# Side-chain requirements of a minibinder against sll1512

The starting design is a helical minibinder of 85 residues, modelled against sll1512, an uncharacterized HTH-type transcriptional regulator from Synechocystis sp.

Target sequence: MEKVFPHTAMTQANADPCFETGHICPIQHVVDLLDNKWSILVLRELFKGQRRTGQLLDALPGCSTKTLTLRLRQLETHGIINRDVYPEIPPRVEYSLTARGREIQPVLIAMHKLGSDWLEQESCECSLLTGEGPN

Starting design: MSIAYLREVAKQLETPEQAKGFVEALLDQIAYLAAGEEDADGEIEAAKDIMRGMARDGENRAVIEAMLRKTSDRERRDIESAVLN

Structure prediction before any mutation:
Amino acid sequence: MEKVFPHTAMTQANADPCFETGHICPIQHVVDLLDNKWSILVLRELFKGQRRTGQLLDALPGCSTKTLTLRLRQLETHGIINRDVYPEIPPRVEYSLTARGREIQPVLIAMHKLGSDWLEQESCECSLLTGEGPN
Amino acid sequence: MSIAYLREVAKQLETPEQAKGFVEALLDQIAYLAAGEEDADGEIEAAKDIMRGMARDGENRAVIEAMLRKTSDRERRDIESAVLN
Repeated sequence: MEKVFPHTAMTQANADPCFETGHICPIQHVVDLLDNKWSILVLRELFKGQRRTGQLLDALPGCSTKTLTLRLRQLETHGIINRDVYPEIPPRVEYSLTARGREIQPVLIAMHKLGSDWLEQESCECSLLTGEGPN
Repeated sequence: MSIAYLREVAKQLETPEQAKGFVEALLDQIAYLAAGEEDADGEIEAAKDIMRGMARDGENRAVIEAMLRKTSDRERRDIESAVLN
């Protein structure tokens, strides 16, 4: 009786958890959250502090109220931001990062560095860098 | 925010700054309701009705017009039509 030994490198490569059937790829999970430039730009603004809808719209020219609020609601559903309604007169709606939302900052900083390197631009100060420290 | 609460707030606005803040809150609420999966058409129409009532006052109408004209947006033009006739 002869033994058969499959020696394909592809068999060993299939141990990568990101490609196993039924496993959720961690990078894909983050991409599903951040797959739109408006979501990323909203997060960039919120690293500066809490914002009202009008302040976000002013900072994101070309973004409609409908598009902005859709992205805000998606971020809220994933626990990335808070939407707080204060029962003042008039009521005030503010958006802010959660602690989980602030964990995205190193990712955006890395994206900024890579983009600066590829564009061959001098490093510039970015709100992501200035909003880095907890207070 | 309930519609009953929003109607009460509308009666208590005393300054143009308050009116501007309230219109901002109403626009955010309309968009928030529209972005959800639940059927909120009744609440959306009630919020538009509040703004329509506000627009009967010339100063409030000017505030609403200014806030709706910042950028070109088809959905925002639909709100303009519903609210400002």

Binder residues M1, Y5, V9, Q12, Q18 and F22 gather around the target's proline-rich loop, P87 to P91. Along binder helix 2, D28 and Q29 engage target R83, while Y32 lies against target T69, R73, E76 and R83. All structures and changes in binding described here are predictions rather than measurements. Each candidate is made from, and compared with, the best design so far, called the reference.

## 1. M1→P, Q29→E, R74→E, E75→M

This candidate scores below the starting design. Binder E29 turns a hydrogen bond with target R83 into a salt bridge, and position 75 shifts from target K66 to T65. However, binder P1 loses target P91 and binder Y32 loses target T69, which may outweigh the new charge pair.

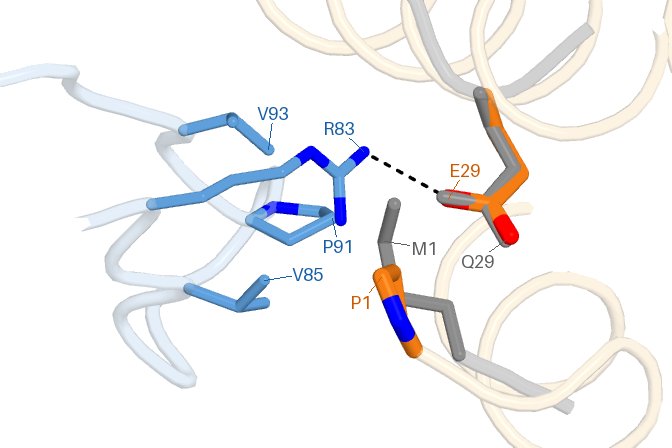
M1→P and Q29→E near target R83, V85 and P91, with old side chains gray, new ones orange and target residues blue. In every panel, a dashed line is a polar contact in that particular model; the text follows the consensus of the predictions, so the two can differ.

## 2. G36→Y

Tyrosine in this binder loop scores below the reference. It packs against and hydrogen-bonds to target R73, which glycine only grazes, but binder Y32 and A35 lose target T69 and L70, respectively. The ring may gain its contacts by displacing its neighbours.

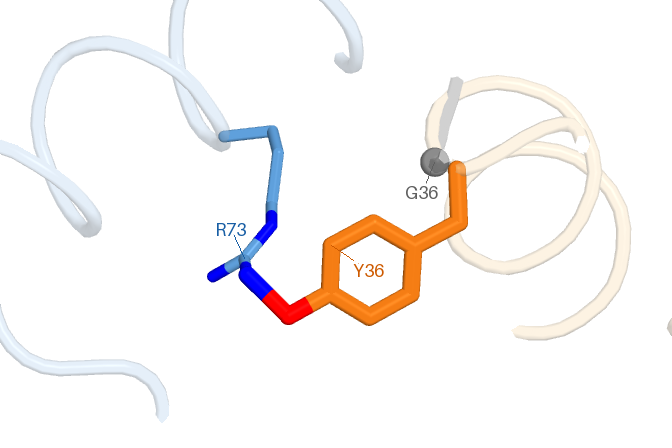
G36→Y beside target R73.

## 3. M1→L, Y32→D, E38→Y

The combination scores far below the reference and yields no reliable model of the complex. Losing binder Y32 is a plausible cause, though not isolated: aspartate cannot span the four target residues the ring covers, and would bring negative charge near target E76.

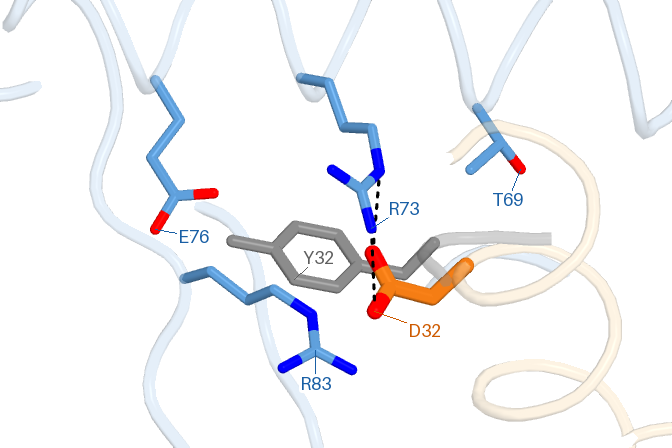
Y32→D with target T69, R73, E76 and R83.

## 4. D28→E

Glutamate scores slightly above the reference and is carried forward. It keeps the salt bridge to target R83 and the hydrogen bond to target Y95, but no longer hydrogen-bonds to target T53 or packs against Y95. These contacts do not explain the small gain.

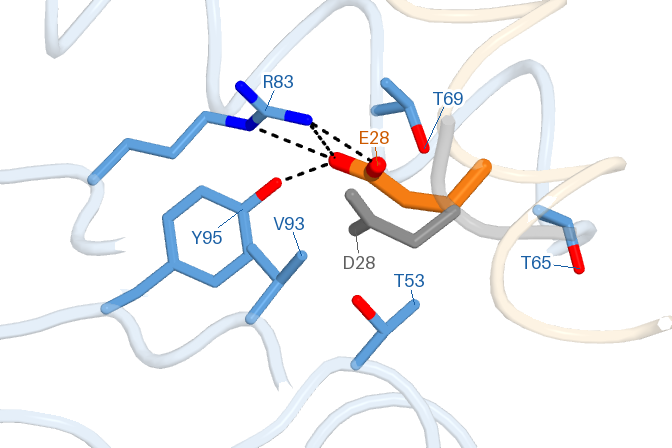
D28→E among target T53, R83 and Y95.

## 5. V9→H, Q12→W, L13→F, A35→Q

Far below the reference, this candidate cannot be placed on the target with confidence. Three substitutions enlarge side chains around target I89, and the fourth enlarges an alanine resting on target L70 and R73. Crowding at either site is possible.

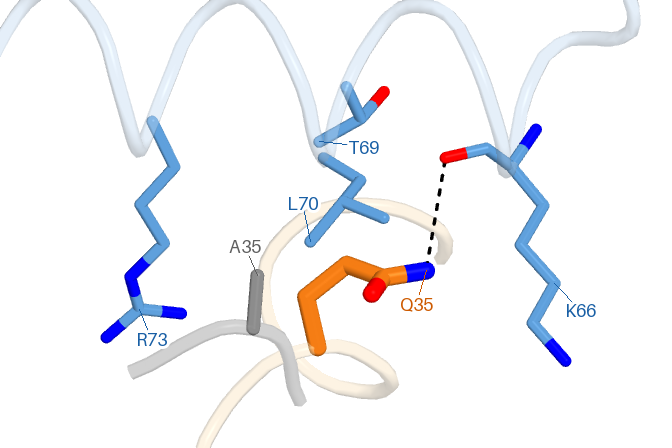
A35→Q near target K66, T69, L70 and R73.

## 6. Q12→I, E28→D, Q29→R, D78→R

Together these score below the reference. Binder R29 gives up the hydrogen bond to target R83, perhaps because like charges repel. Although binder I12 still meets target I89, binder Y5 loses its hold on the same loop, offering a second explanation.

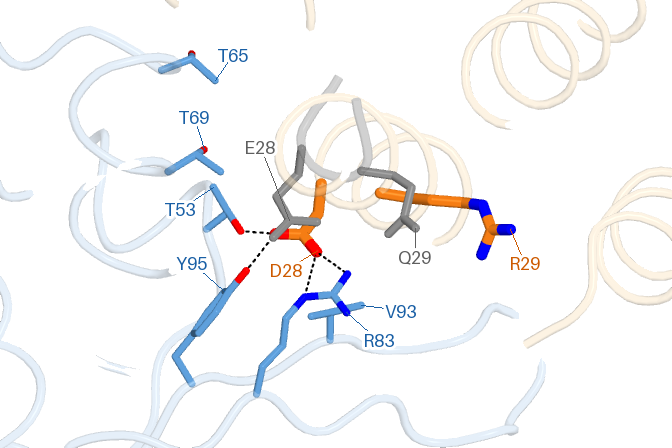
E28→D and Q29→R with target T53, R83 and Y95.

## 7. L68→Y

The candidate scores about level with the reference and is not retained. Neither side chain at this helix 4 position makes lasting contact with the target, and the shifts elsewhere appear to balance.

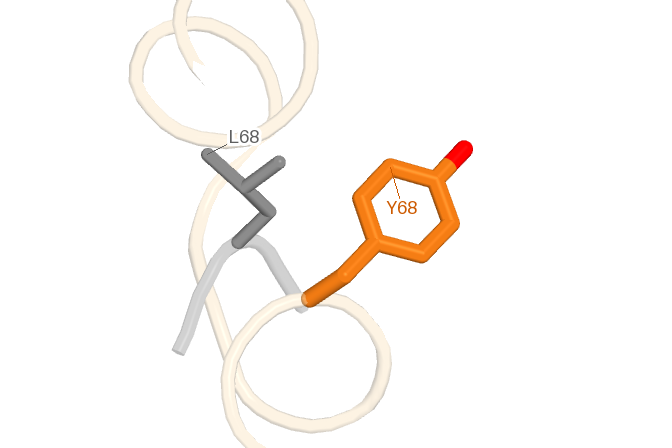
L68→Y, with no target residue close enough to show.

## 8. A25→V, Q29→E, R56→Q

This set scores above the reference and replaces it. On binder helix 2, V25 packs against target P91, which alanine scarcely reaches. Binder E29 forms a salt bridge with target R83 as binder E28 loses its own, while binder Q56 stays off the interface. Better nonpolar packing and the new charge pair may both help, but neither is isolated, and Q29→E also occurs in the lower-scoring candidate 1.

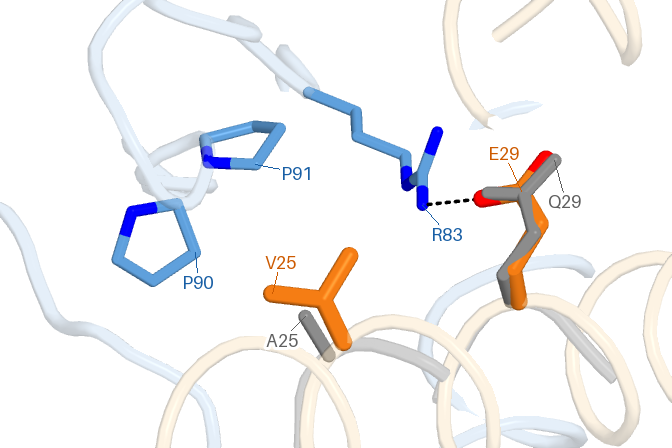
Q29→E and A25→V beside target R83, P90 and P91.

## 9. Y5→W, F22→K, E28→T, R76→S

The result falls far below the reference, with no dependable bound arrangement. All four original side chains touch the target. F22→K is one suspect, since it puts a charge where a ring covers target P90 and P91, but the effects cannot be separated.

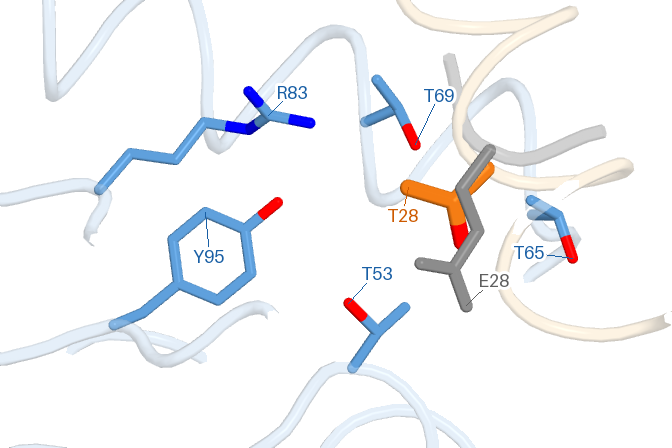
E28→T near target T53, R83 and Y95.

## 10. Y5→E, E75→L, R76→L

These substitutions score below the reference. Binder position 5 loses target P87 and P91, position 75 loses target K66, and position 76 loses a hydrogen bond to target T65. None of the replacements makes a stable contact, and repacking around the proline-rich loop apparently fails to compensate.

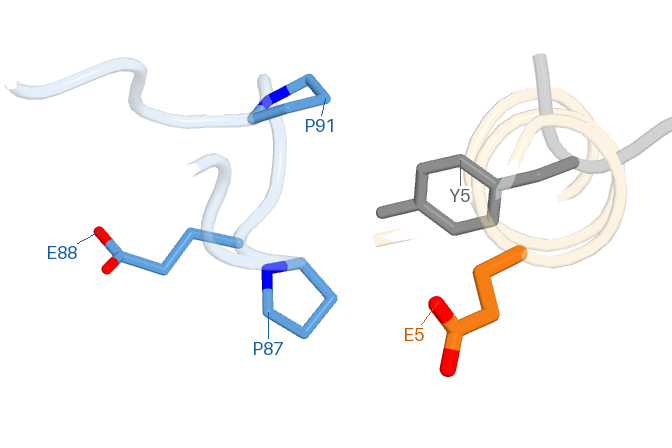
Y5→E beside target P87, E88 and P91.

## 11. A47→L

Leucine scores roughly even with the reference, which stands. This helix 3 position has no persistent target contact before or after, consistent with its small influence.

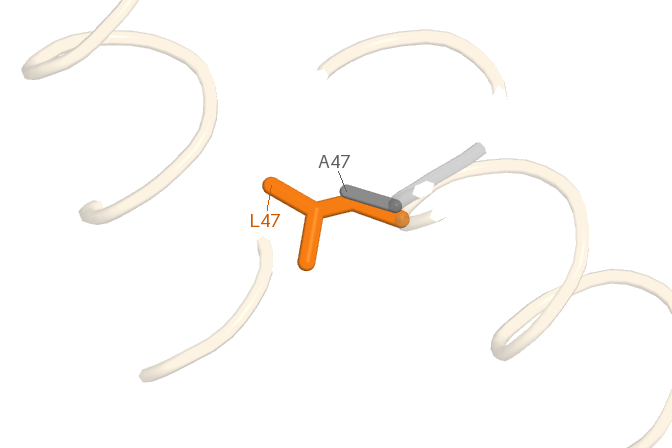
A47→L, with no target residue within drawing range.

## 12. E37→D, E75→M, R76→K, E80→F

Scoring above the reference, this candidate takes its place. Binder M75 and K76 both pack against target T65, replacing a contact with target K66 and a hydrogen bond to T65. The unchanged binder D73 now hydrogen-bonds to that threonine's backbone and side chain. Threonine offers both a methyl and a hydroxyl, so this mixed environment plausibly suits it. Binder D37 and F80 lack lasting target contacts but could act indirectly.

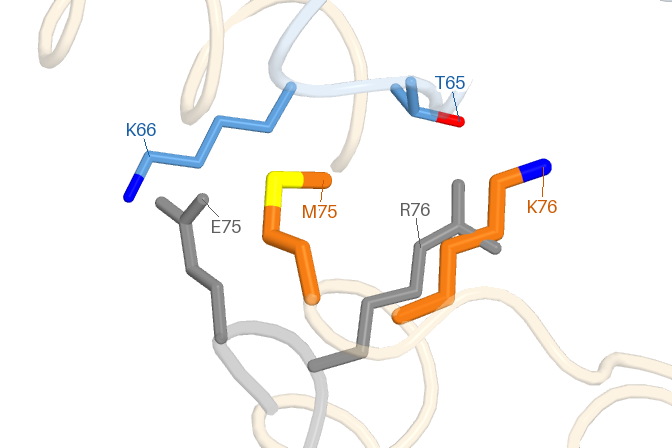
E75→M and R76→K with target T65 and K66.

## 13. Q18→I, E28→S, A35→H, G36→Q

This combination scores far below the reference. Binder I18 adds packing against target I89, and binder H35 hydrogen-bonds to the backbone of target K66. Yet binder S28 only brushes target T53, and binder Y32 loses its backbone hydrogen bond to target R73 and its packing against target E76. The established helix 2 contacts seem to matter more than the additions.

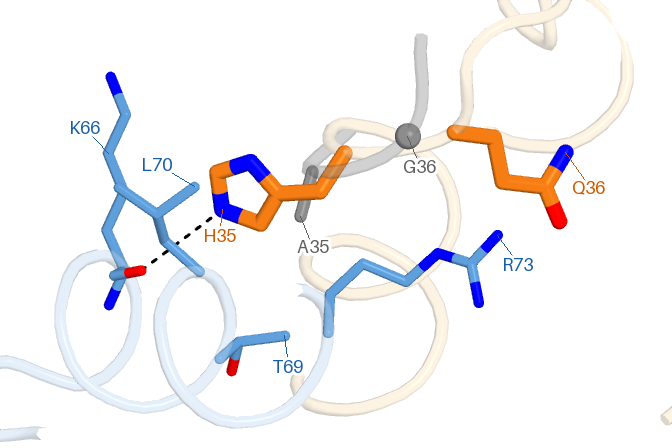
A35→H and G36→Q near target K66, T69, L70 and R73.

## 14. E28→D

Restoring aspartate scores on a par with the reference, so glutamate stays. Both acids pack against and hydrogen-bond to target T53. With binder E29 now paired to target R83, length at position 28 may matter little.

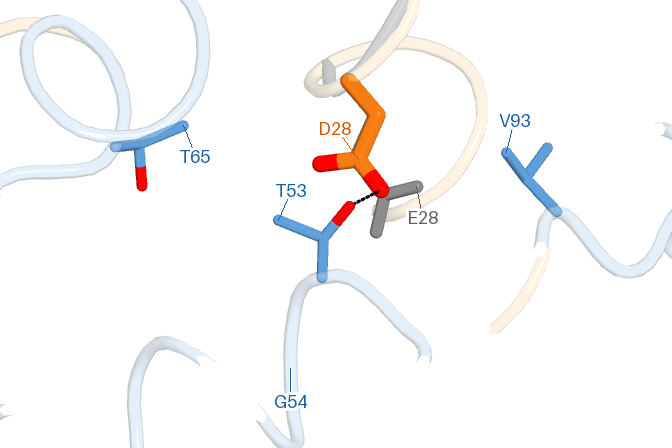
E28→D beside target T53, G54, T65 and V93.

## 15. K76→H

Histidine scores about the same as the reference and is not adopted. It only skims target T65, which binder M75 also stops packing against, while binder A35 gains target T69. Packing by positions 75 and 76 may therefore be dispensable.

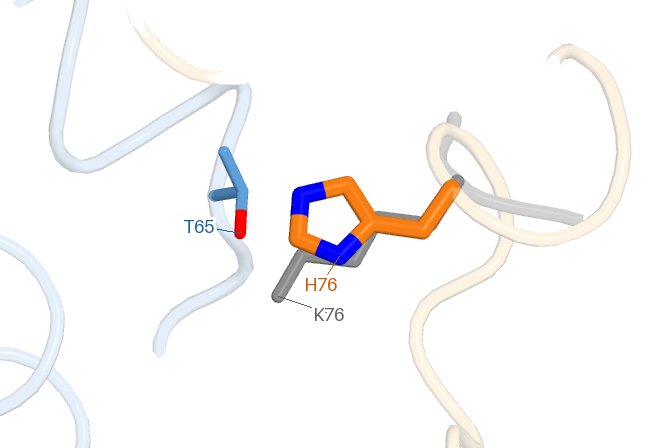
K76→H beside target T65.

## 16. E28→D, K76→R, F80→E

These reversions score far below the reference. Binder D28 gains a salt bridge to target R83, but binder R76 leaves target T65, binder D73 loses its bond to that residue's backbone, and binder A35 slips from target L70 and R73. Since E28→D alone is neutral, the other two substitutions, or the combination, are probably responsible.

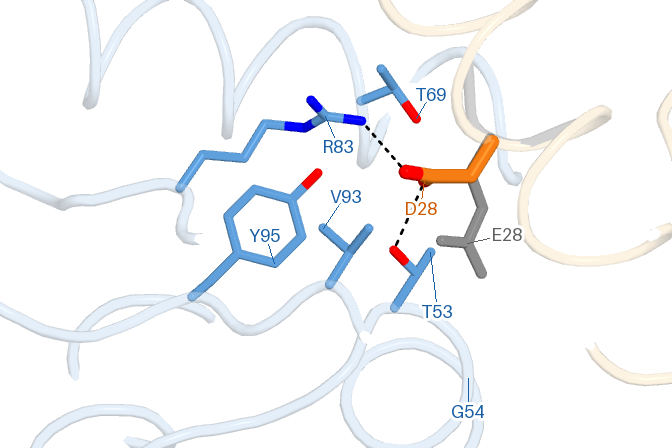
E28→D among target T53, R83 and Y95.

## The final design and what the target favors

Candidate 12 is the best design overall, scoring far above the start with a confidently predicted interface. It carries A25→V, D28→E, Q29→E, E37→D, R56→Q, E75→M, R76→K and E80→F.

Final sequence: MSIAYLREVAKQLETPEQAKGFVEVLLEEIAYLAAGDEDADGEIEAAKDIMRGMAQDGENRAVIEAMLRKTSDRMKRDIFSAVLN

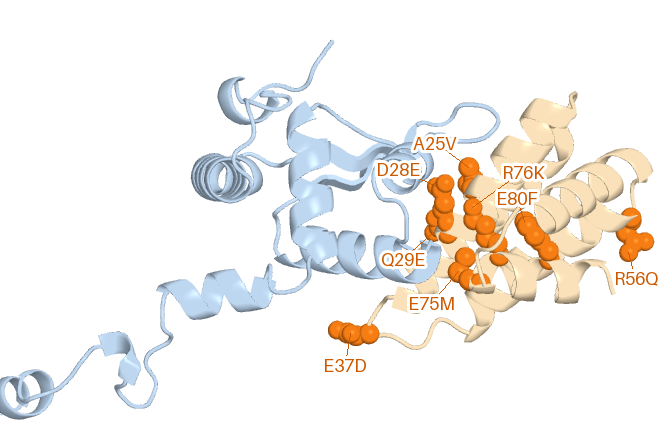
The final complex, with the target pale blue, the binder pale orange and side chains that differ from the start as orange spheres.

The predictions favor a largely nonpolar cradle for target I89, P90 and P91, built from aromatic binder Y5 and F22 and aliphatic V9 and V25. Along binder helix 2, they favor either acid at position 28 facing target T53, glutamate at 29 facing target R83, and tyrosine at 32, with small residues at 35 and 36. Target T65 appears best served by hydrogen bonds from binder D73, while packing from binder positions 75 and 76 is more negotiable.

The predictions disfavor tyrosine at binder position 36. On the less certain evidence of combined substitutions, they also disfavor charges in place of the interface aromatics, arginine opposite target R83, serine or threonine at binder position 28, and added bulk at binder position 35. A new contact seems of little value when it unsettles those already in place.